Target, a putative conserved protein of the DUF497 family from Pseudomonadota: MVAPTLRKLLAAFTFCMHNKLMNIDFDPAKDAANREKHGVALSEAENMEWDTLWAFPDERKHYGEERMVGFAYIGLRLYCVVYTDRADARRVISLRKANTREMKRYAEA

Starting antibody Fv, numbered sequentially along each chain: VH: DVHLQESGPGLVKPSQSLSLTCYVTGYSVTDLNRLTWIRQFPGNKLEWMGYILLGGQTNYNPSLKNRISITRDTSKNQFFLKLNSVTAEDTASYYCAAGRDDEDEPRMYWGQGTTLTVSS VL: QIVLTQSPAIMSASPGEKVTLTCSASSTLSKNLFYWYQQKPGSSPKLWIYSSSNLASGVPARFSGSGSGTSYSLTISSLEAEDGASYFCHQNRRNTMTFGGGTKLEIK

This is the structural model for those sequences.
Amino acid sequence: MVAPTLRKLLAAFTFCMHNKLMNIDFDPAKDAANREKHGVALSEAENMEWDTLWAFPDERKHYGEERMVGFAYIGLRLYCVVYTDRADARRVISLRKANTREMKRYAEA
Amino acid sequence: DVHLQESGPGLVKPSQSLSLTCYVTGYSVTDLNRLTWIRQFPGNKLEWMGYILLGGQTNYNPSLKNRISITRDTSKNQFFLKLNSVTAEDTASYYCAAGRDDEDEPRMYWGQGTTLTVSS
Amino acid sequence: QIVLTQSPAIMSASPGEKVTLTCSASSTLSKNLFYWYQQKPGSSPKLWIYSSSNLASGVPARFSGSGSGTSYSLTISSLEAEDGASYFCHQNRRNTMTFGGGTKLEIK
């Protein structure tokens, strides 16, 4: 008697949460490291086009929380962001320009 | 290099839909990103309308969201604009544009533009 | 929505003069997402300056860009006849992308 499956409803809810989180936060120490390593402030993720994000789970060994690796534009350039979603914020862990291979995969997705 | 060219009817009556085609040559649309429409009003004001990604995801200017549709056909190397319920305020030159992700410089390649007039 | 204001709408200058075009914003922008476009009559806009101060490929060295916050400028150190065009500022922040109204630079 249930038209949609619970899994489809949960997936739709997760997608809405994922794409409607507009509050960006980050750890100041991670921001300093990201600026040193990549020359990019984590606050630039506030300008990211999250509505066109292509994201998948980060399969590297992390315990205690699910991290996501995503690709989306900031301005005219594609970026790679590592983040985790929390109840009222998206926590950005790292941010860098996408490389050529990643840009091509994004265009083909 | 990348060449884009717009084509459309030139004249559309109020309350109808305008439809434009962007023809792409020199590159496959599968090697381009952010297949984009921009318009320029009389008086020179430019307005970004929206884009479509190769995977079909779209991003539209909120002011147009309820009237705009951008689609593509990769087999024809083309993408399209449809704008519903037009009024005289939609009279403008319409440009298609696209980017290449293999360049460090954030450049968009623009078509020549086509003028569309909404008039009785 | 962020409003970009360019004044004056029309500016005239002679070859050899220094010309400065200005663009002001209704709120603070990221200078990394601030651009200038040049458009000649009958042609589409061309990227001229990106990230507020970097010249696009093929742009003559007499052009420069500067600014931060809400105030940005494009400067031509010694005007050439070929520089006559309309110049538009542009900010590219997600779905609030906007353009200035443009300044038409006329060569005397």

Every structure and binding outcome described here was predicted by computation, not measured.

The first mutant carried heavy-chain Asp101→Thr in CDR-H3. Asp101 had no assignable contacts, since the starting antibody could not be placed reliably on the target. The mutant ranked better and became the running best. Thr101 rested against target Met103 and Lys104, suggesting that a small, uncharged side chain suited the methionine surface.

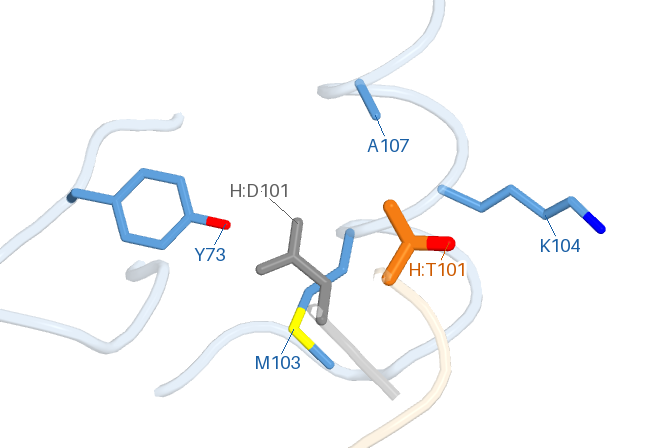
Heavy-chain Asp101→Thr near target Tyr73, Met103, Lys104 and Ala107, with the old side chain gray, the new one orange and target residues blue. Only one of the repeated predictions is pictured each time, with dashes for its possible hydrogen bonds; the text goes by what most predictions agree on, which may be fewer bonds.

Heavy-chain Asn33→Gln was combined with light-chain Asn32→Tyr and Arg94→Asn. The two asparagines had hydrogen-bonded to target Tyr73 and Glu44, respectively, and Arg94 to the backbone of target Glu46 and Asn47. Predicted binding was reduced, and the edits were dropped. No dependable binding mode emerged, so the loss could not be traced to one edit.

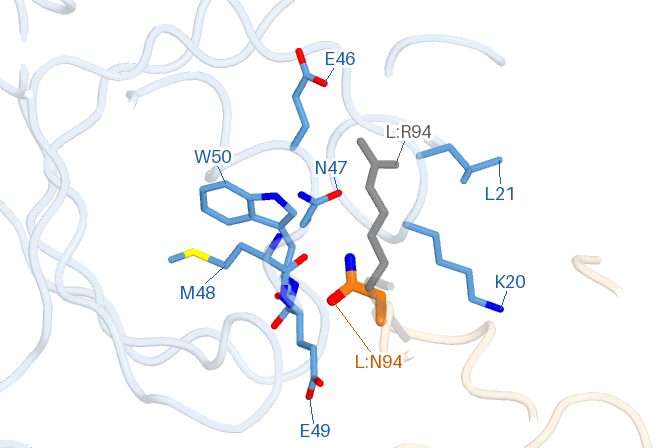
Light-chain Arg94→Asn, overlaid on the earlier design's pose, near target Glu46, Asn47 and Glu49.

Heavy-chain Asp31→Glu lengthened a CDR-H1 residue that had formed a salt bridge with target Lys104. Predicted binding was essentially unchanged, and Asp31 stayed. The glutamate only grazed the lysine, which implied that this ion pair contributed little.

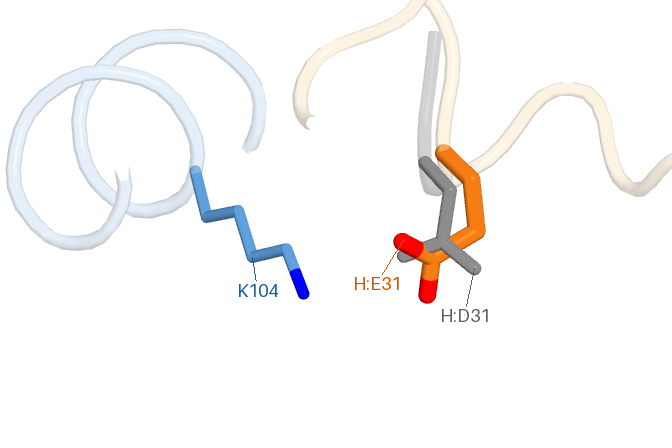
Heavy-chain Asp31→Glu beside target Lys104.

The next mutant joined heavy-chain Tyr51→Ser to light-chain Asn92→Glu, Arg94→His and Asn95→Gln. Tyr51 had hydrogen-bonded to target Glu49 and Thr52, and Asn95 to target Asp51; Asn92 had lain against target Gly75, and Arg94 along target Glu46 and Asn47. It ranked worse than the running best and was set aside. Its placement was uncertain, perhaps because several polar contacts were disturbed while a negative charge was added near an acidic stretch.

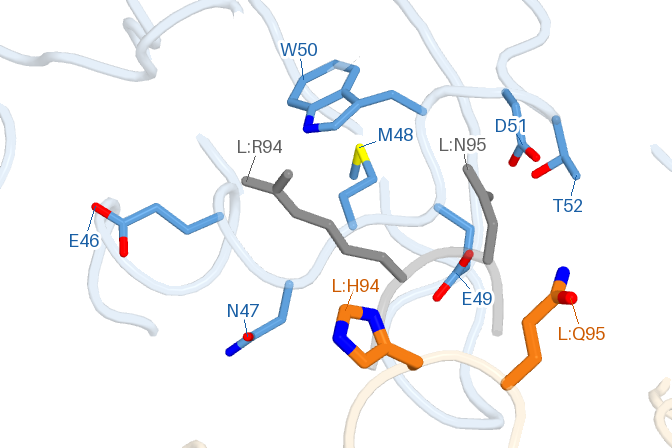
Light-chain Arg94→His and Asn95→Gln along target residues Glu46 to Thr52.

Light-chain Leu33→Tyr replaced a CDR-L1 residue nestled against target Asn47 and Ile74. The result was a predicted loss, and leucine was retained. The antibody no longer docked convincingly, possibly because the ring was too bulky for this spot.

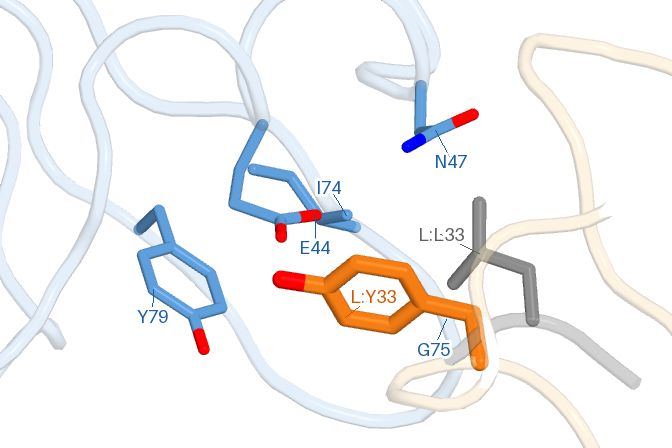
Light-chain Leu33→Tyr near target Asn47, Ile74 and Gly75.

Heavy-chain Leu54→Met and Gly55→Asn, both in CDR-H2, were tested with light-chain Arg94→Asn. Leu54 had touched target Ala107, Gly55 had skimmed target Ala107 to Ala109, and Arg94 had bonded to the backbone of target Glu46 and Asn47. The modelled interface improved, making this the running best. Met54 reached target Tyr106 as well as Ala107, and Asn55 hydrogen-bonded to that tyrosine, whereas Asn94 merely brushed target Glu46. Heavy-chain Arg34 and Gln57 picked up target Leu76 and Thr52, respectively, and the heavy-chain Asp31 salt bridge disappeared. Engaging target Tyr106 plausibly helped, although no edit was isolated.

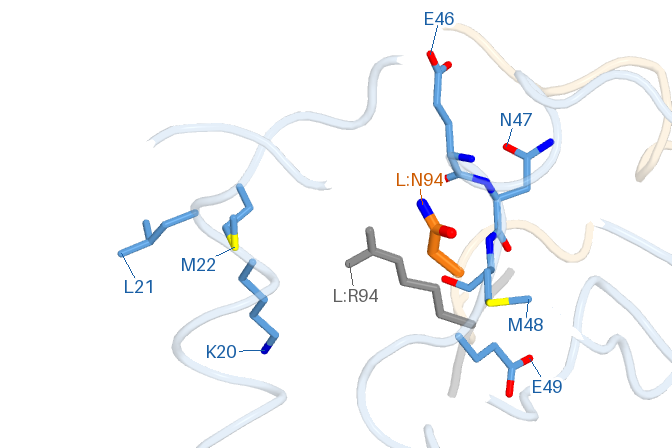
Light-chain Arg94→Asn near target Leu21, Glu46, Asn47 and Glu49.

Light-chain Asn92→Lys altered a CDR-L3 residue in faint contact with target Glu49 and Gly75. This mutant ranked worse and was discarded. The lysine found no lasting partner, and heavy-chain Thr101 left target Met103, although light-chain Asn94 gained target Leu21. A long, charged side chain may have fitted poorly and unsettled the docking.

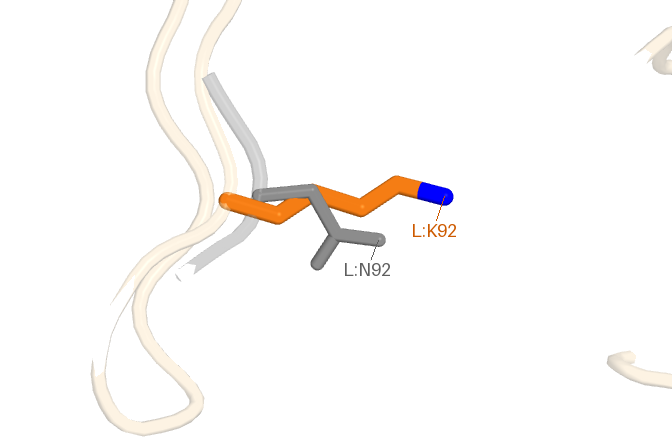
Light-chain Asn92→Lys, with the old binder overlaid on the new pose and no target residue close enough to draw.

Heavy-chain Leu53→Phe and Thr101→Glu accompanied light-chain Arg93→His. Leu53 had sat against target Thr52 and Tyr73, Thr101 against target Met103, and Arg93 had hydrogen-bonded to target Asn47. Predicted binding was sharply reduced, and none was kept. The complex could not be modelled with confidence. Restoring an acid at heavy-chain position 101 may have reversed the earlier gain, but the other edits could also have been responsible.

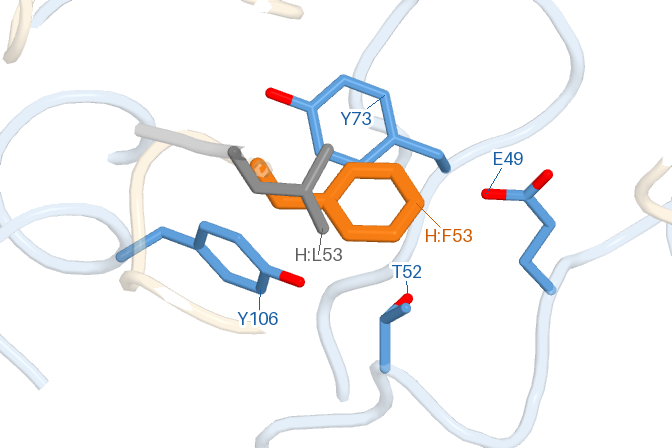
Heavy-chain Leu53→Phe near target Glu49, Thr52, Tyr73 and Tyr106.

Heavy-chain Asn33→Gln was then made alone. The asparagine had leaned on target Tyr73, hydrogen-bonding to it and to the backbone of target Leu76. The edit was predicted to boost binding and entered the running best. Glutamine made the same contacts, so these did not explain the gain; its extra reach may have eased their geometry.

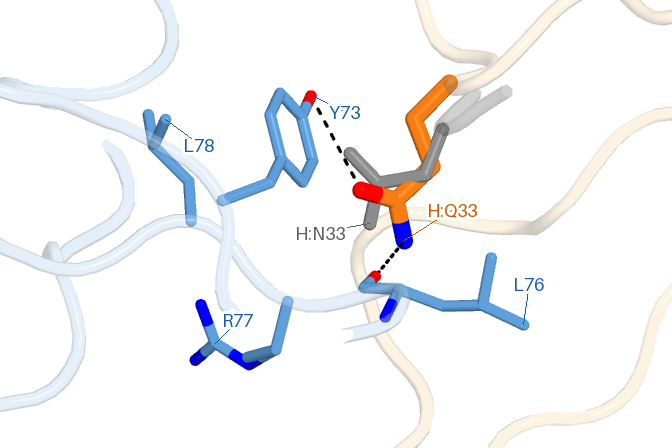
Heavy-chain Asn33→Gln beside target Tyr73, Leu76, Arg77 and Leu78.

Light-chain Leu33→Gln put an amide where leucine had met target Asn47 and Ile74. The modelled interface deteriorated markedly, so Leu33 remained. Glutamine touched only Asn47, and the antibody shifted. Heavy-chain Gln33, Leu53 and Met54 lost contacts with target Leu76, Tyr73 and Tyr106, respectively, while heavy-chain Asp31 regained target Lys104 but approached the like-charged target Glu108. In this background, the nonpolar contact with Ile74 apparently helped hold the orientation.

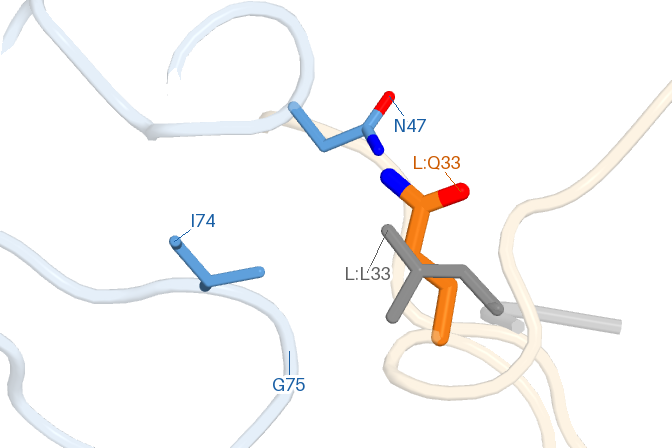
Light-chain Leu33→Gln near target Asn47, Ile74 and Gly75.

Another mutant combined heavy-chain Gln33→Phe with light-chain Leu33→Ile and Asn92→Val. Gln33 had bonded to target Tyr73 and Leu76, Leu33 had abutted target Asn47 and Ile74, and Asn92 had lightly touched target Glu49, Gly75 and Leu76. It ranked worse and was not pursued. Ile33 added target Gly75, and Val92 settled against target Gly75 and Leu76, but Phe33 met Tyr73 without hydrogen bonds, and heavy-chain Met54 and Asn55 left target Tyr106. The added nonpolar contact seemingly did not repay these losses.

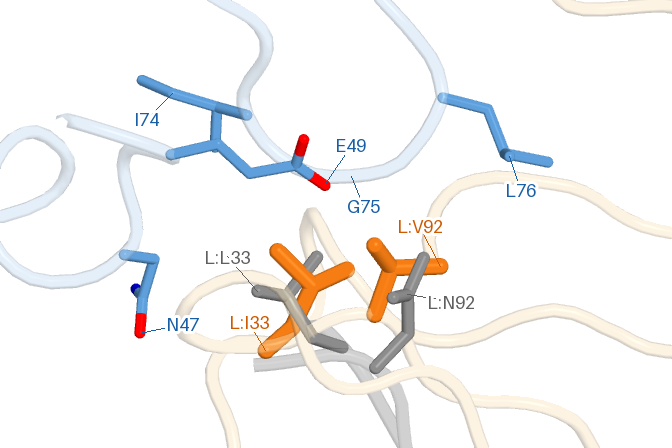
Light-chain Leu33→Ile and Asn92→Val near target Asn47, Ile74, Gly75 and Leu76.

Heavy-chain Asp104→Trp and Pro106→Ser were introduced with light-chain Asn95→Ser. Asp104 had formed a salt bridge with target Lys97, Pro106 had contacted target Leu76, and Asn95 had touched target Glu49 and hydrogen-bonded to target Asp51. The set was predicted to diminish binding and was rejected. Trp104 lay against target Arg77, Ser106 had no stable contact, and Ser95 kept only Glu49. Each edit removed an interaction, and any of them might have mattered.

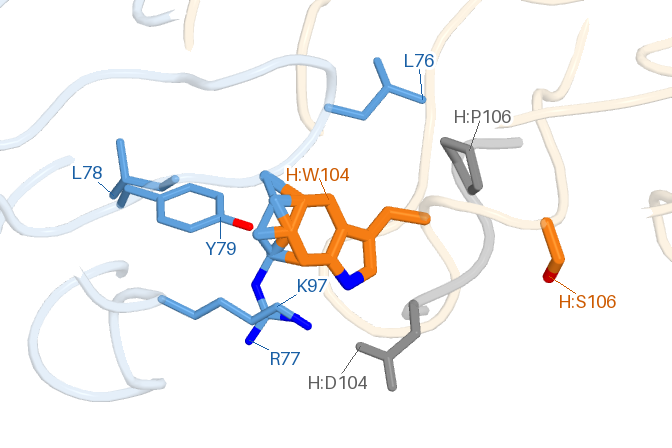
Heavy-chain Asp104→Trp and Pro106→Ser near target Leu76, Arg77 and Lys97, with the old binder overlaid on the new pose.

Light-chain Asn32→Tyr, now on its own, replaced a hydrogen-bond partner of target Glu44. Predicted binding was reduced, leaving the running best as it was. The tyrosine scarcely reached Glu44, so in this setting it probably gave up a bond without supplying another.

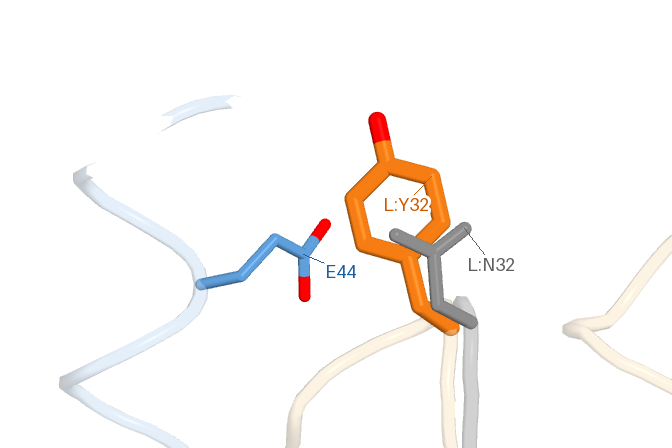
Light-chain Asn32→Tyr beside target Glu44.

Heavy-chain Asn55→Glu changed a residue lying against target Tyr106. A large predicted loss followed, and asparagine was kept. No reliable pose remained to explain it, though a longer, charged side chain may have been hard to accommodate against the aromatic ring.

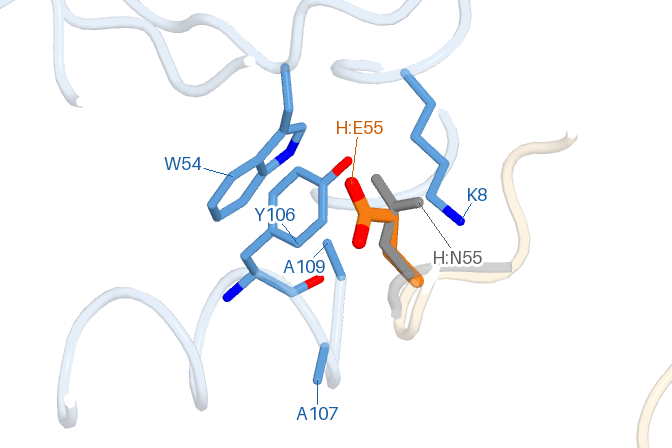
Heavy-chain Asn55→Glu, overlaid on the earlier design's pose, near target Trp54, Tyr106 and Ala107.

Heavy-chain Arg34→Phe removed a side chain that had formed a salt bridge with target Glu49, hydrogen-bonded to the backbone of target Gly75 and touched target Leu76. The mutant ranked better and took over as the running best. Phe34 kept only the Leu76 contact, and the pose shifted. Heavy-chain Gln33 exchanged its bond to Leu76 for backbone-mediated bonds with target Tyr73 and Leu78, while heavy-chain Pro106 and Met108 left Leu76. Covering that leucine with a nonpolar ring was perhaps worth more than the ion pair.

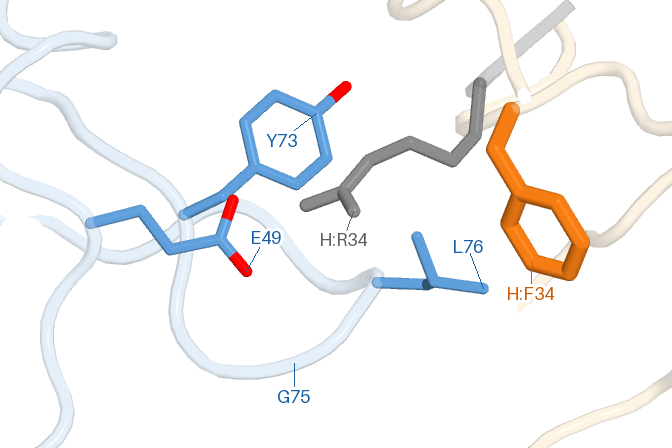
Heavy-chain Arg34→Phe near target Glu49, Tyr73, Gly75 and Leu76.

Heavy-chain Asn59→Ser involved a residue with no persistent target contact. The mutant ranked about level with the running best and was not adopted. Serine was equally detached, consistent with a position outside the interface.

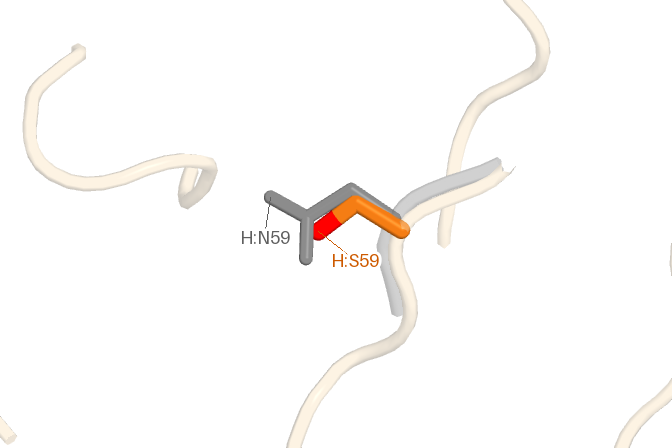
Heavy-chain Asn59→Ser, with no target residue close enough to draw.

Heavy-chain Tyr51→Trp, Asn55→Phe and Glu103→Ala were made together. Tyr51 had contacted target Leu76, Asn55 had hydrogen-bonded to target Tyr106, and Glu103 had made a backbone-mediated bond with target Arg77. The mutant ranked far worse and was abandoned. Its docking was unresolved; the larger rings may have crowded CDR-H2, and phenylalanine could not reproduce the asparagine's hydrogen bond.

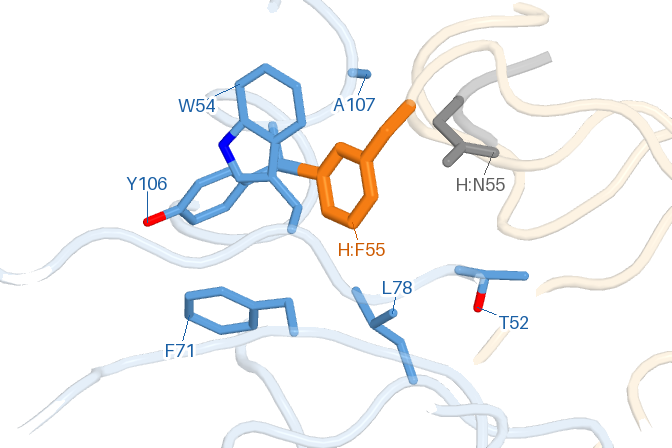
Heavy-chain Asn55→Phe near target Thr52, Trp54, Tyr106 and Ala107.

Heavy-chain Gly99→Val was combined with light-chain Asn32→Tyr, Leu33→Gln and Asn92→His. Gly99 had lacked a regular partner, Asn32 had bonded to target Glu44, Leu33 had rested on target Asn47, Ile74 and Gly75, and Asn92 had grazed target Gly75 and Leu76. Predicted binding was improved, and all four edits joined the running best. Val99 contacted target Leu76, while Tyr32, Gln33 and His92 hydrogen-bonded to the backbone of target Gly39, Asn47 and Gly75, respectively. Heavy-chain Gln33 gave up target Arg77 and Leu78 and, with heavy-chain Phe34, settled against target Tyr73. Light-chain Tyr32 and Gln33 had each been predicted losses alone, so their new bonds likely depended on the accompanying edits or the pose adopted with Phe34. No single edit could be credited.

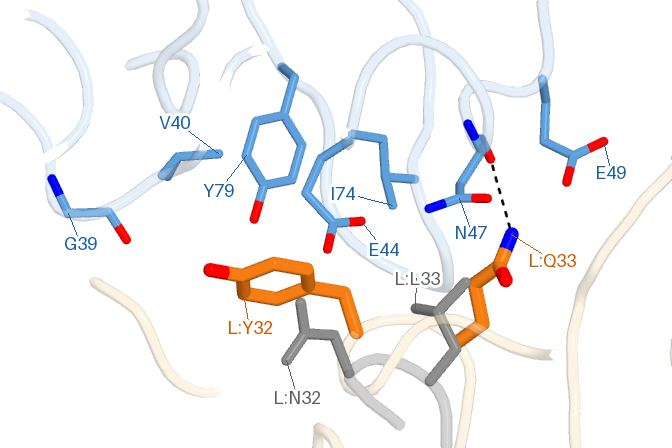
Light-chain Leu33→Gln and Asn32→Tyr near target Gly39, Glu44, Asn47 and Ile74.

This mutant was the best overall, ranking far better than the start, with a confidently predicted interface: VH: DVHLQESGPGLVKPSQSLSLTCYVTGYSVTDLQFLTWIRQFPGNKLEWMGYILMNGQTNYNPSLKNRISITRDTSKNQFFLKLNSVTAEDTASYYCAAVRTDEDEPRMYWGQGTTLTVSS VL: QIVLTQSPAIMSASPGEKVTLTCSASSTLSKYQFYWYQQKPGSSPKLWIYSSSNLASGVPARFSGSGSGTSYSLTISSLEAEDGASYFCHQHRNNTMTFGGGTKLEIK

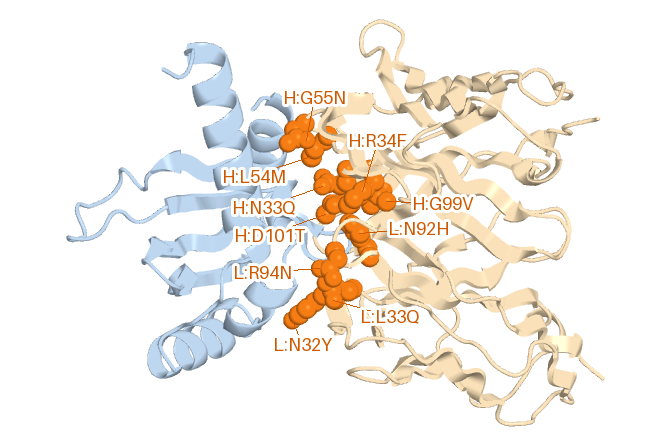
The final complex, with the target pale blue, the binder pale orange and side chains that differ from the start as orange spheres.

The predictions favored nonpolar cover for target Tyr73 and Leu76, supplied by heavy-chain Phe34, Leu53, Val99 and Pro106 and light-chain Tyr35, with heavy-chain Gln33 hydrogen-bonding to the tyrosine. At the target helix bearing Met103, Tyr106 and Ala107, they favored uncharged heavy-chain residues: a small Thr101, a flexible Met54 and a hydrogen-bonding Asn55. Heavy-chain Asp104 complemented target Arg77 and Lys97. The target stretch from Gly39 to Asp51 and the Gly75 backbone were matched by hydrogen-bonding side chains and backbone groups at light-chain positions 30, 32, 33 and 92 to 95.

The predictions disfavored acids at heavy-chain positions 55 and 101, lysine at light-chain position 92 and tyrosine at light-chain position 33. Light-chain Tyr32 and Gln33 were favored only in a combination where both reached the target backbone. Salt bridges to target Glu49 and Lys104 appeared dispensable, and the edits at heavy-chain positions 31 and 59 offered no predicted gain.